# Substitutions in an antibody Fv against myomesin-3

The target was a fibronectin type-III domain of human myomesin-3.

Target sequence: SPLNVRCLDVNRDCLILTWAPPSDTRGNPITAYTIERCQGESGEWIACHEAPGGTCRCPIQGLVEGQSYRFRVRAISRVGSSVPSKASELVVMGD

Starting Fv, numbered sequentially along each chain: VH: QVQLQESGPGLVKPSQTLSLTCSFSGFSLSTSDYNVGWIRQPSGKGLEWLAYIFYNDVTSYNPSLKSRLTISKDTSKNQVSLKITSVTAADTAVYFCARDLYRGGYYWGQGTLVTVSS VL: DIQMTQSTSSLSASVGDRVTITCRASQRIYNLLAWYQQKPGKAVKLLIYYASKLQSGVPSRFSGSGSGTDYTLTISSLQQEDFATYFCQQDFKLPYTFGQGTKLEIK

Predicted complex (target, then binder):
Amino acid sequence: SPLNVRCLDVNRDCLILTWAPPSDTRGNPITAYTIERCQGESGEWIACHEAPGGTCRCPIQGLVEGQSYRFRVRAISRVGSSVPSKASELVVMGD
Amino acid sequence: QVQLQESGPGLVKPSQTLSLTCSFSGFSLSTSDYNVGWIRQPSGKGLEWLAYIFYNDVTSYNPSLKSRLTISKDTSKNQVSLKITSVTAADTAVYFCARDLYRGGYYWGQGTLVTVSS
Amino acid sequence: DIQMTQSTSSLSASVGDRVTITCRASQRIYNLLAWYQQKPGKAVKLLIYYASKLQSGVPSRFSGSGSGTDYTLTISSLQQEDFATYFCQQDFKLPYTFGQGTKLEIK
Repeated sequence: SPLNVRCLDVNRDCLILTWAPPSDTRGNPITAYTIERCQGESGEWIACHEAPGGTCRCPIQGLVEGQSYRFRVRAISRVGSSVPSKASELVVMGD
Repeated sequence: QVQLQESGPGLVKPSQTLSLTCSFSGFSLSTSDYNVGWIRQPSGKGLEWLAYIFYNDVTSYNPSLKSRLTISKDTSKNQVSLKITSVTAADTAVYFCARDLYRGGYYWGQGTLVTVSS
Repeated sequence: DIQMTQSTSSLSASVGDRVTITCRASQRIYNLLAWYQQKPGKAVKLLIYYASKLQSGVPSRFSGSGSGTDYTLTISSLQQEDFATYFCQQDFKLPYTFGQGTKLEIK
């Protein structure tokens, strides 16, 4: 799974999500990443973005000011989806 | 203050292996999650990204040079190294190491000139 | 690989001029673009990240704009110290790639 998911440059409605690629792909190149978010402490994770293979950061837009979120990332290869990363820290949207 | 300093041989003969070292001060590679890259610039030419090492030791290489490049990290010496095998005159360049700033862009070292000549 | 093109290799300008330097990516890079300044004998300096965000310590006369595949660096009132070579770089997808550079010279 991807490692070290972090939220950077948080403002009122957007942030930049960063991660590191998994260390062992077992010979299956990563074709994409799925980004999931959880609003507050709901425990309900929804897919919100997809990033191409070879990326390690993704702008996330359209978040609600004042709302809190956590993010996690899954690596996608020809053989399927990884287990999700450890979730990011909780972030509250605001300047 | 974070600082990066490249060191290299100055002059290398064709067909030999070029070895470069980037030394860091102001942070520790063993306790930080910084990623490091190498970039070169031949005289009067543009910049060419060579290699990248993530804090978790995952590596990525410029595909056109991949078979000749090796990037490695020595956390006990707080150093990142690049080796380029089978050098030719085309490898003459200023070589820079750089630290990824995550939100975007690099923080660069000063560069070290390497000349490949008989 | 994503190709980065700076169509102008050199520009001549005078102190006080407004200067724009353009950069085009071969595919969408979602504003993950940086601008750098390079002077002989000096470290390469980050000016702009995320297409438009000014790096700390960089004078406010520098600004970046653009989206999709087309990006620009603007210097609003050129100073003597701004004569240098400027490079764009995409940091969206490995391998990261640079434009060829635009050299800004005294007219």

All structures and binding effects described here were computed rather than measured.

## VH CDR-H3 beside target D9

The first variant carried VH R103G, removing a CDR-H3 arginine that rested against target D9. For this variant, the predicted strength of binding shrank, and the starting design remained the parent sequence. The complex could not be modelled with confidence. Glycine has no side chain and loosens the backbone, so either lost contact or added flexibility may have been responsible.

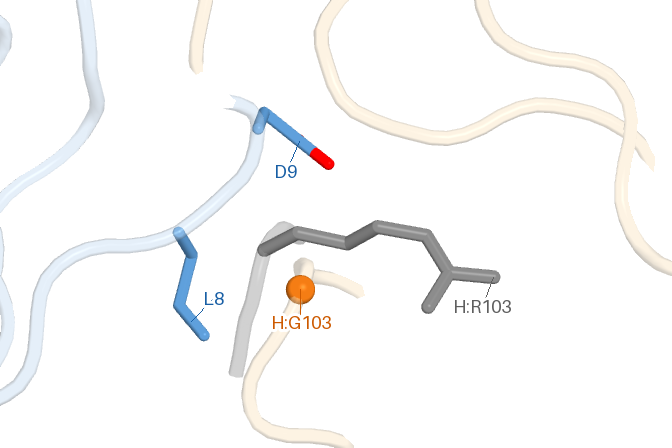
VH R103G is shown near target L8 and D9, with the old side chain in gray, the new residue in orange and the target residues in blue. The close-ups each come from a single predicted structure, whose polar contacts are dashed; the description keeps to bonds found in a majority of the models.

VH R103M replaced the same arginine beside target D9 with a long, uncharged side chain. This variant's engagement with the target likely faded, and arginine was kept. Again no reliable structure emerged. Since methionine preserves much of arginine's reach, the two results suggested that positive charge or hydrogen-bonding ability mattered near the acidic target residue.

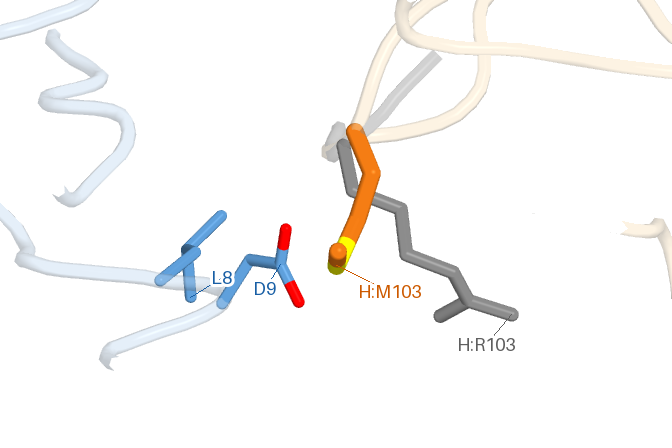
VH R103M is shown with target L8 and D9.

## VH CDR-H1 beside target N4 and R6

VH D33K reversed the charge of an aspartate that formed a hydrogen bond with target N4 and a salt bridge with target R6. With this substitution, the modelled complex seemed more tightly bound, and the variant became the parent sequence. The lysine only grazed target N4, and a separate salt bridge between VL D91 and target R57 disappeared. These contacts did not explain the improvement.

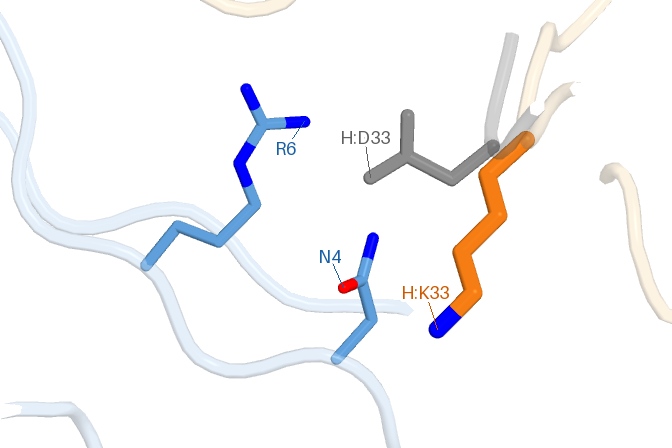
VH D33K is shown with target N4 and R6.

## VL CDR-L3 and VH CDR-H2 along the target's loops

VL K93D put an acid in place of a CDR-L3 lysine that lay against target T55. Predicted affinity stood far below that of the parent sequence, which was retained. The aspartate touched target G54 and hydrogen-bonded to its backbone. VL D91 also regained its salt bridge with target R57, and VL F92 added a backbone hydrogen bond to target T55. Losing the lysine's charge or reach apparently outweighed these new polar contacts.

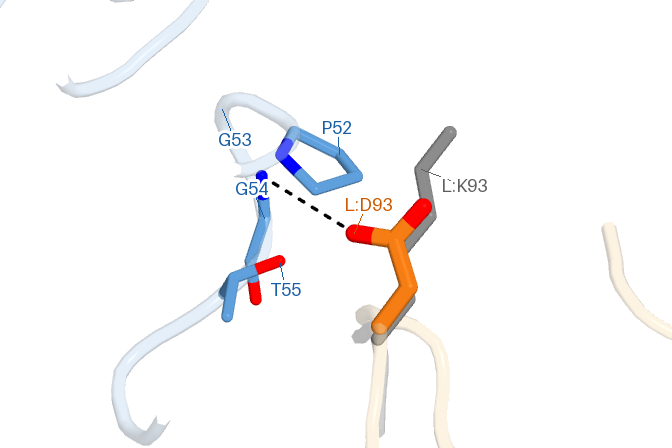
VL K93D is shown with target P52, G53, G54 and T55.

VL F92L exchanged the neighbouring aromatic ring, which contacted target P52 and T55, for a smaller, branched side chain. Introduced into the parent sequence, it produced a predicted loss in binding and was set aside. Leucine still reached target T55 but no longer met P52. Although VH F54 gained contact with target A20, and VH Y102 with target L8, the missing ring probably mattered more, since aromatic faces pair well with proline.

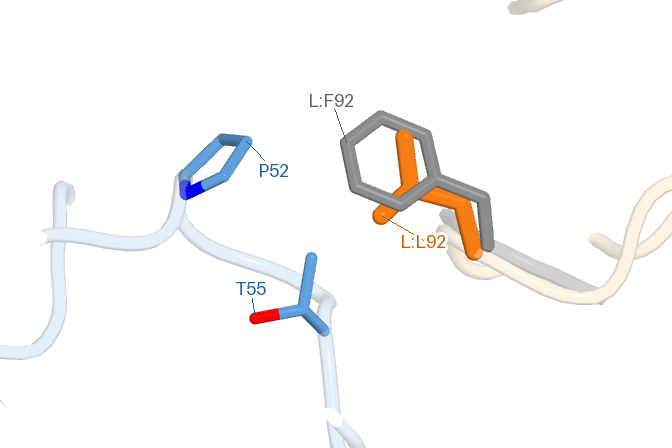
VL F92L is shown with target P52 and T55.

In CDR-H2, VH V58N placed a polar amide where valine had nestled against target P21 and S23. So edited, the Fv was expected to bind much less strongly, and valine stayed. The variant's position on the target was uncertain. Asparagine may have been a poor partner for the nonpolar proline ring, because an amide is costly to remove from water without compensating hydrogen bonds.

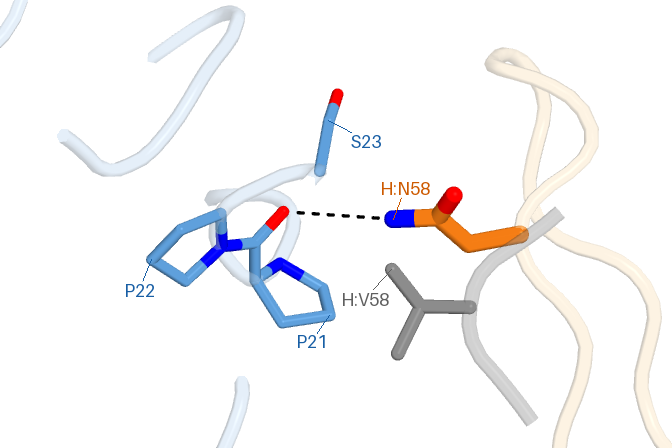
VH V58N is shown with target P21, P22 and S23.

Back in CDR-L3, VL F92Y added a hydroxyl to the ring lying against target P52 and T55. The computed strength of binding persisted at about the same level, and the parent sequence was unchanged. Tyrosine maintained both contacts. Taken with the leucine variant, this suggested that the aromatic ring was the useful feature and that the hydroxyl added little.

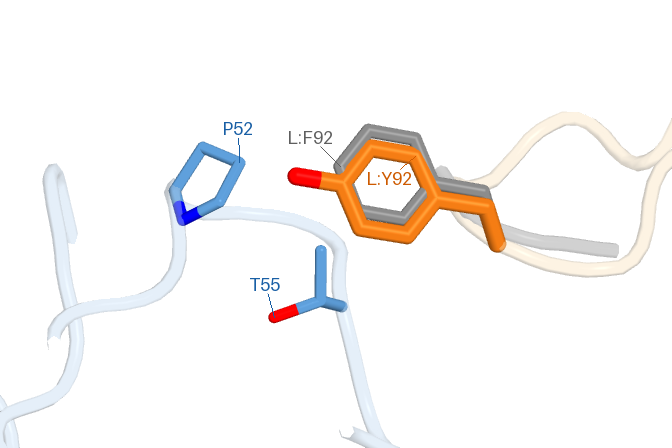
VL F92Y is shown with target P52 and T55.

VL K93H replaced the lysine touching target T55 with a shorter, mostly neutral side chain. This variant's engagement with the target likely faded sharply, so lysine was retained. Histidine contacted target G54 and T55 and hydrogen-bonded to the backbone of target G53. As with aspartate, the added contacts did not account for the outcome, leaving lysine's positive charge or flexible length as the plausible advantage.

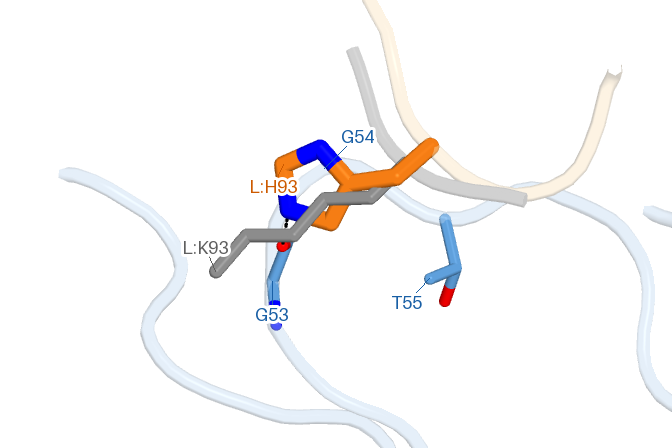
VL K93H is shown with target G53, G54 and T55.

## The basic side chains of VH CDR-H3 and CDR-H1

VH R103G was next made in the parent sequence carrying VH D33K, where the arginine still met target D9. The modelled complex seemed far more loosely bound, and the substitution was dropped. No dependable arrangement of the complex was obtained, but the result supported a role for a basic side chain near target D9 in both backgrounds.

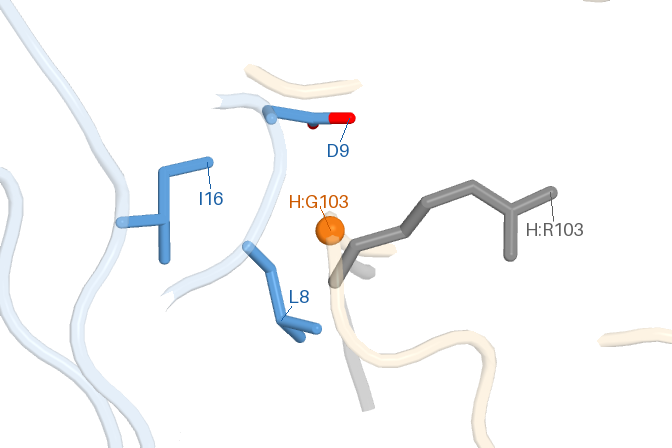
VH R103G is shown with target L8, D9 and I16.

VH K33G removed the lysine that only brushed target N4. Predicted affinity fell far below that of the parent sequence, and lysine was kept. The variant could not be placed confidently, and so faint a contact hardly explained so large a loss. Lysine's advantage over both aspartate and glycine may have come from longer-range electrostatics or an effect on the shape of CDR-H1.

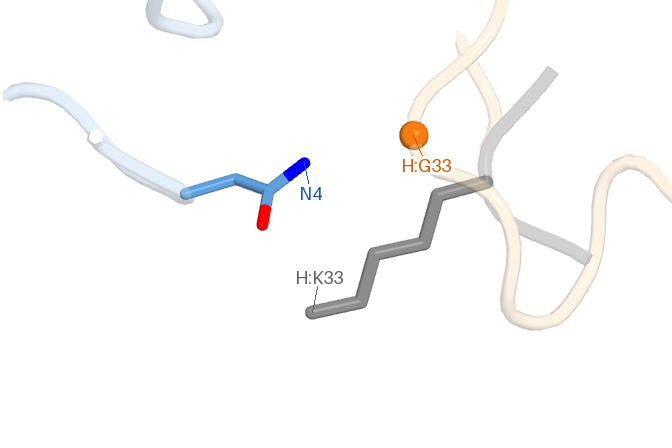
VH K33G is shown with target N4.

## The residues around target R57

VL D91Q lengthened and neutralized a CDR-L3 aspartate that made a backbone hydrogen bond to target R57, a strand residue. In the parent sequence it produced a large predicted loss in binding and was not carried forward. Its contacts could not be assigned reliably. Although the parent model lacked the earlier salt bridge, a short acidic side chain near the target arginine probably remained favorable.

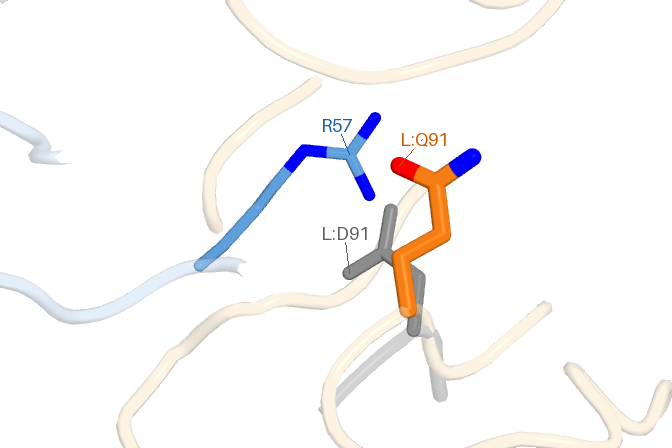
VL D91Q is shown with target R57.

VH Y102Q replaced a CDR-H3 tyrosine that leaned on target R6 and made a backbone hydrogen bond to target R57. With this change the Fv was expected to bind more strongly, and the substitution joined VH D33K in the parent sequence. Glutamine preserved the backbone bond and gave up the contact with target R6, while VH R103 gained contact with target L8. Removing the bulky ring may have let the loop and its arginine settle more favorably.

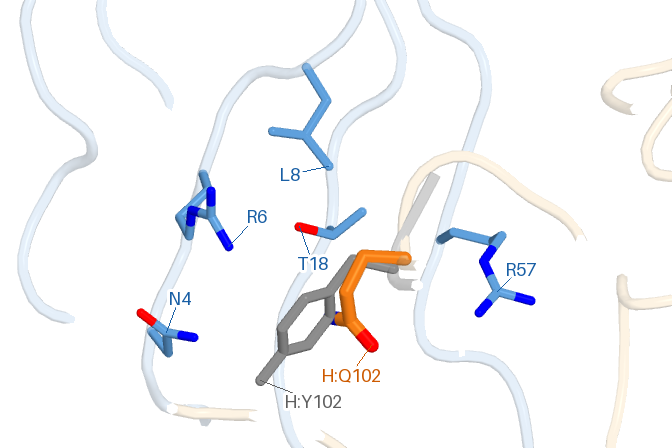
VH Y102Q is shown with target N4, R6, L8, T18 and R57.

VH D100E added a methylene to the CDR-H3 acid that formed a salt bridge with target R57. For this variant, the predicted strength of binding shrank greatly, and aspartate remained. No trustworthy model of the complex resulted. Because the charge was conserved, the loss suggested that the salt bridge depended on precise placement of the carboxylate.

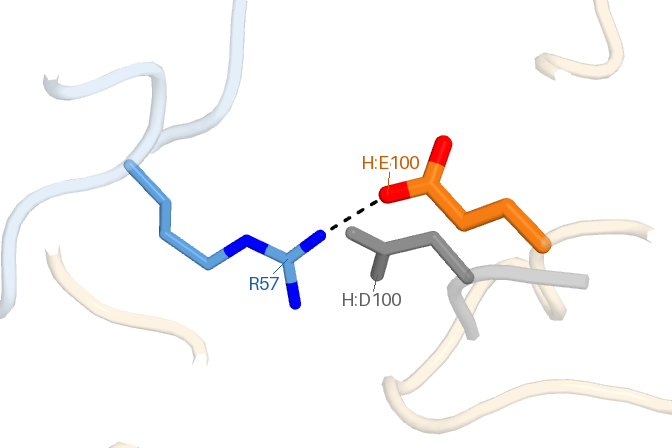
VH D100E is shown with target R57.

## The VL framework and CDR-L3 at target D9 and G54

VL Y49N shortened a framework tyrosine that made only glancing contact with target D9. The variant's engagement with the target likely weakened, and tyrosine was retained. Asparagine made no consistent target contact, although VH L101 gained a backbone hydrogen bond to target R57. The tyrosine may have helped by reaching target D9 or by supporting the nearby binding loops.

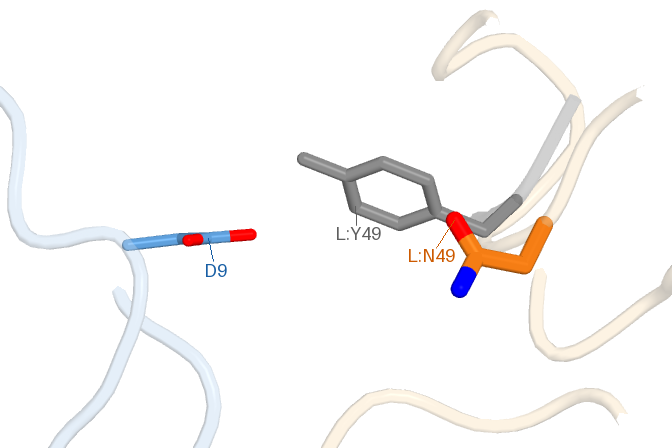
VL Y49N is shown with target D9.

VL L94F enlarged a CDR-L3 residue whose backbone was hydrogen-bonded to that of target G54. The modelled complex seemed more tightly bound, and the variant became the parent sequence. Phenylalanine kept the bond and also lay against target G54. VL Y96 gained a hydrogen bond to target R57, while VL K93 lost a contact with target G54. The flat ring plausibly suited the backbone surface that glycine leaves exposed.

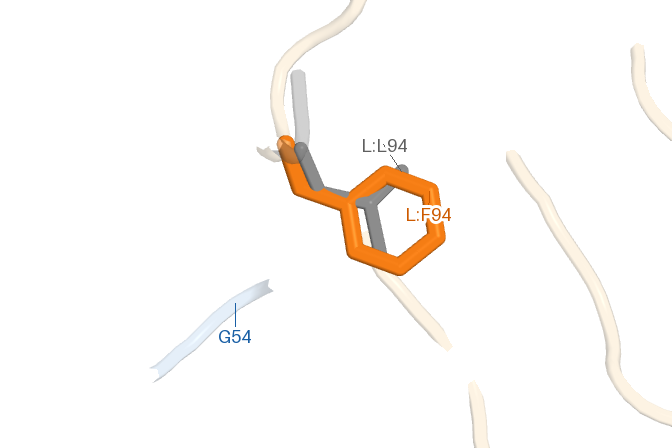
VL L94F is shown with target G54.

## The interface as a whole

The best design of the series combined VH D33K, VH Y102Q and VL L94F, and was predicted to bind far better than the starting Fv.

Its sequence: VH: QVQLQESGPGLVKPSQTLSLTCSFSGFSLSTSKYNVGWIRQPSGKGLEWLAYIFYNDVTSYNPSLKSRLTISKDTSKNQVSLKITSVTAADTAVYFCARDLQRGGYYWGQGTLVTVSS VL: DIQMTQSTSSLSASVGDRVTITCRASQRIYNLLAWYQQKPGKAVKLLIYYASKLQSGVPSRFSGSGSGTDYTLTISSLQQEDFATYFCQQDFKFPYTFGQGTKLEIK

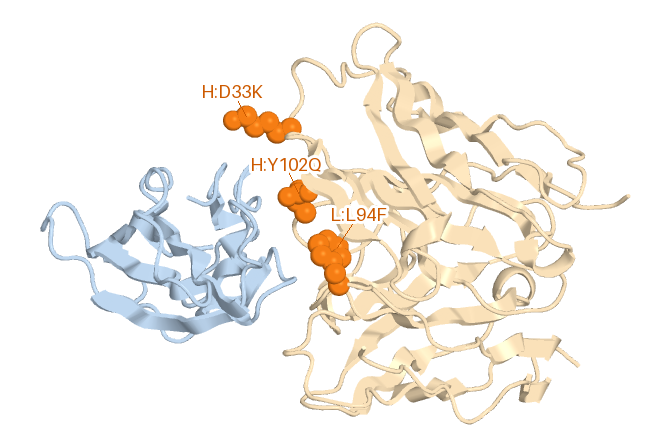
The whole final complex is shown with the target in pale blue, the Fv in pale orange and the side chains that differ from the start as orange spheres.

The predictions favored a binder that surrounded target R57, with short acids at VH 100 and VL 91 forming salt bridges. VL L32 added nonpolar contact there, VL Y96 a hydrogen bond and VH Q102 a backbone hydrogen bond. Along target P52 to T55, the preferred side chains were phenylalanine or tyrosine at VL 92, lysine at VL 93 and phenylalanine at VL 94. Near target D9 they were arginine at VH 103 and tyrosine at VL 49, and against target P21, valine at VH 58. Lysine was favored at VH 33 despite little direct contact, and glutamine over tyrosine at VH 102. VH F54, Y55 and N56 around target A20 and P21, and VL Y50 against target I16 and P59, also carried the modelled interface but were never varied.

The predictions disfavored removing the basic side chains at VH 33, VH 103 or VL 93, lengthening or neutralizing the acids beside target R57, losing the rings at VL 49 or VL 92, and placing an amide at VH 58. Extra hydrogen bonds alone were a poor guide to predicted affinity.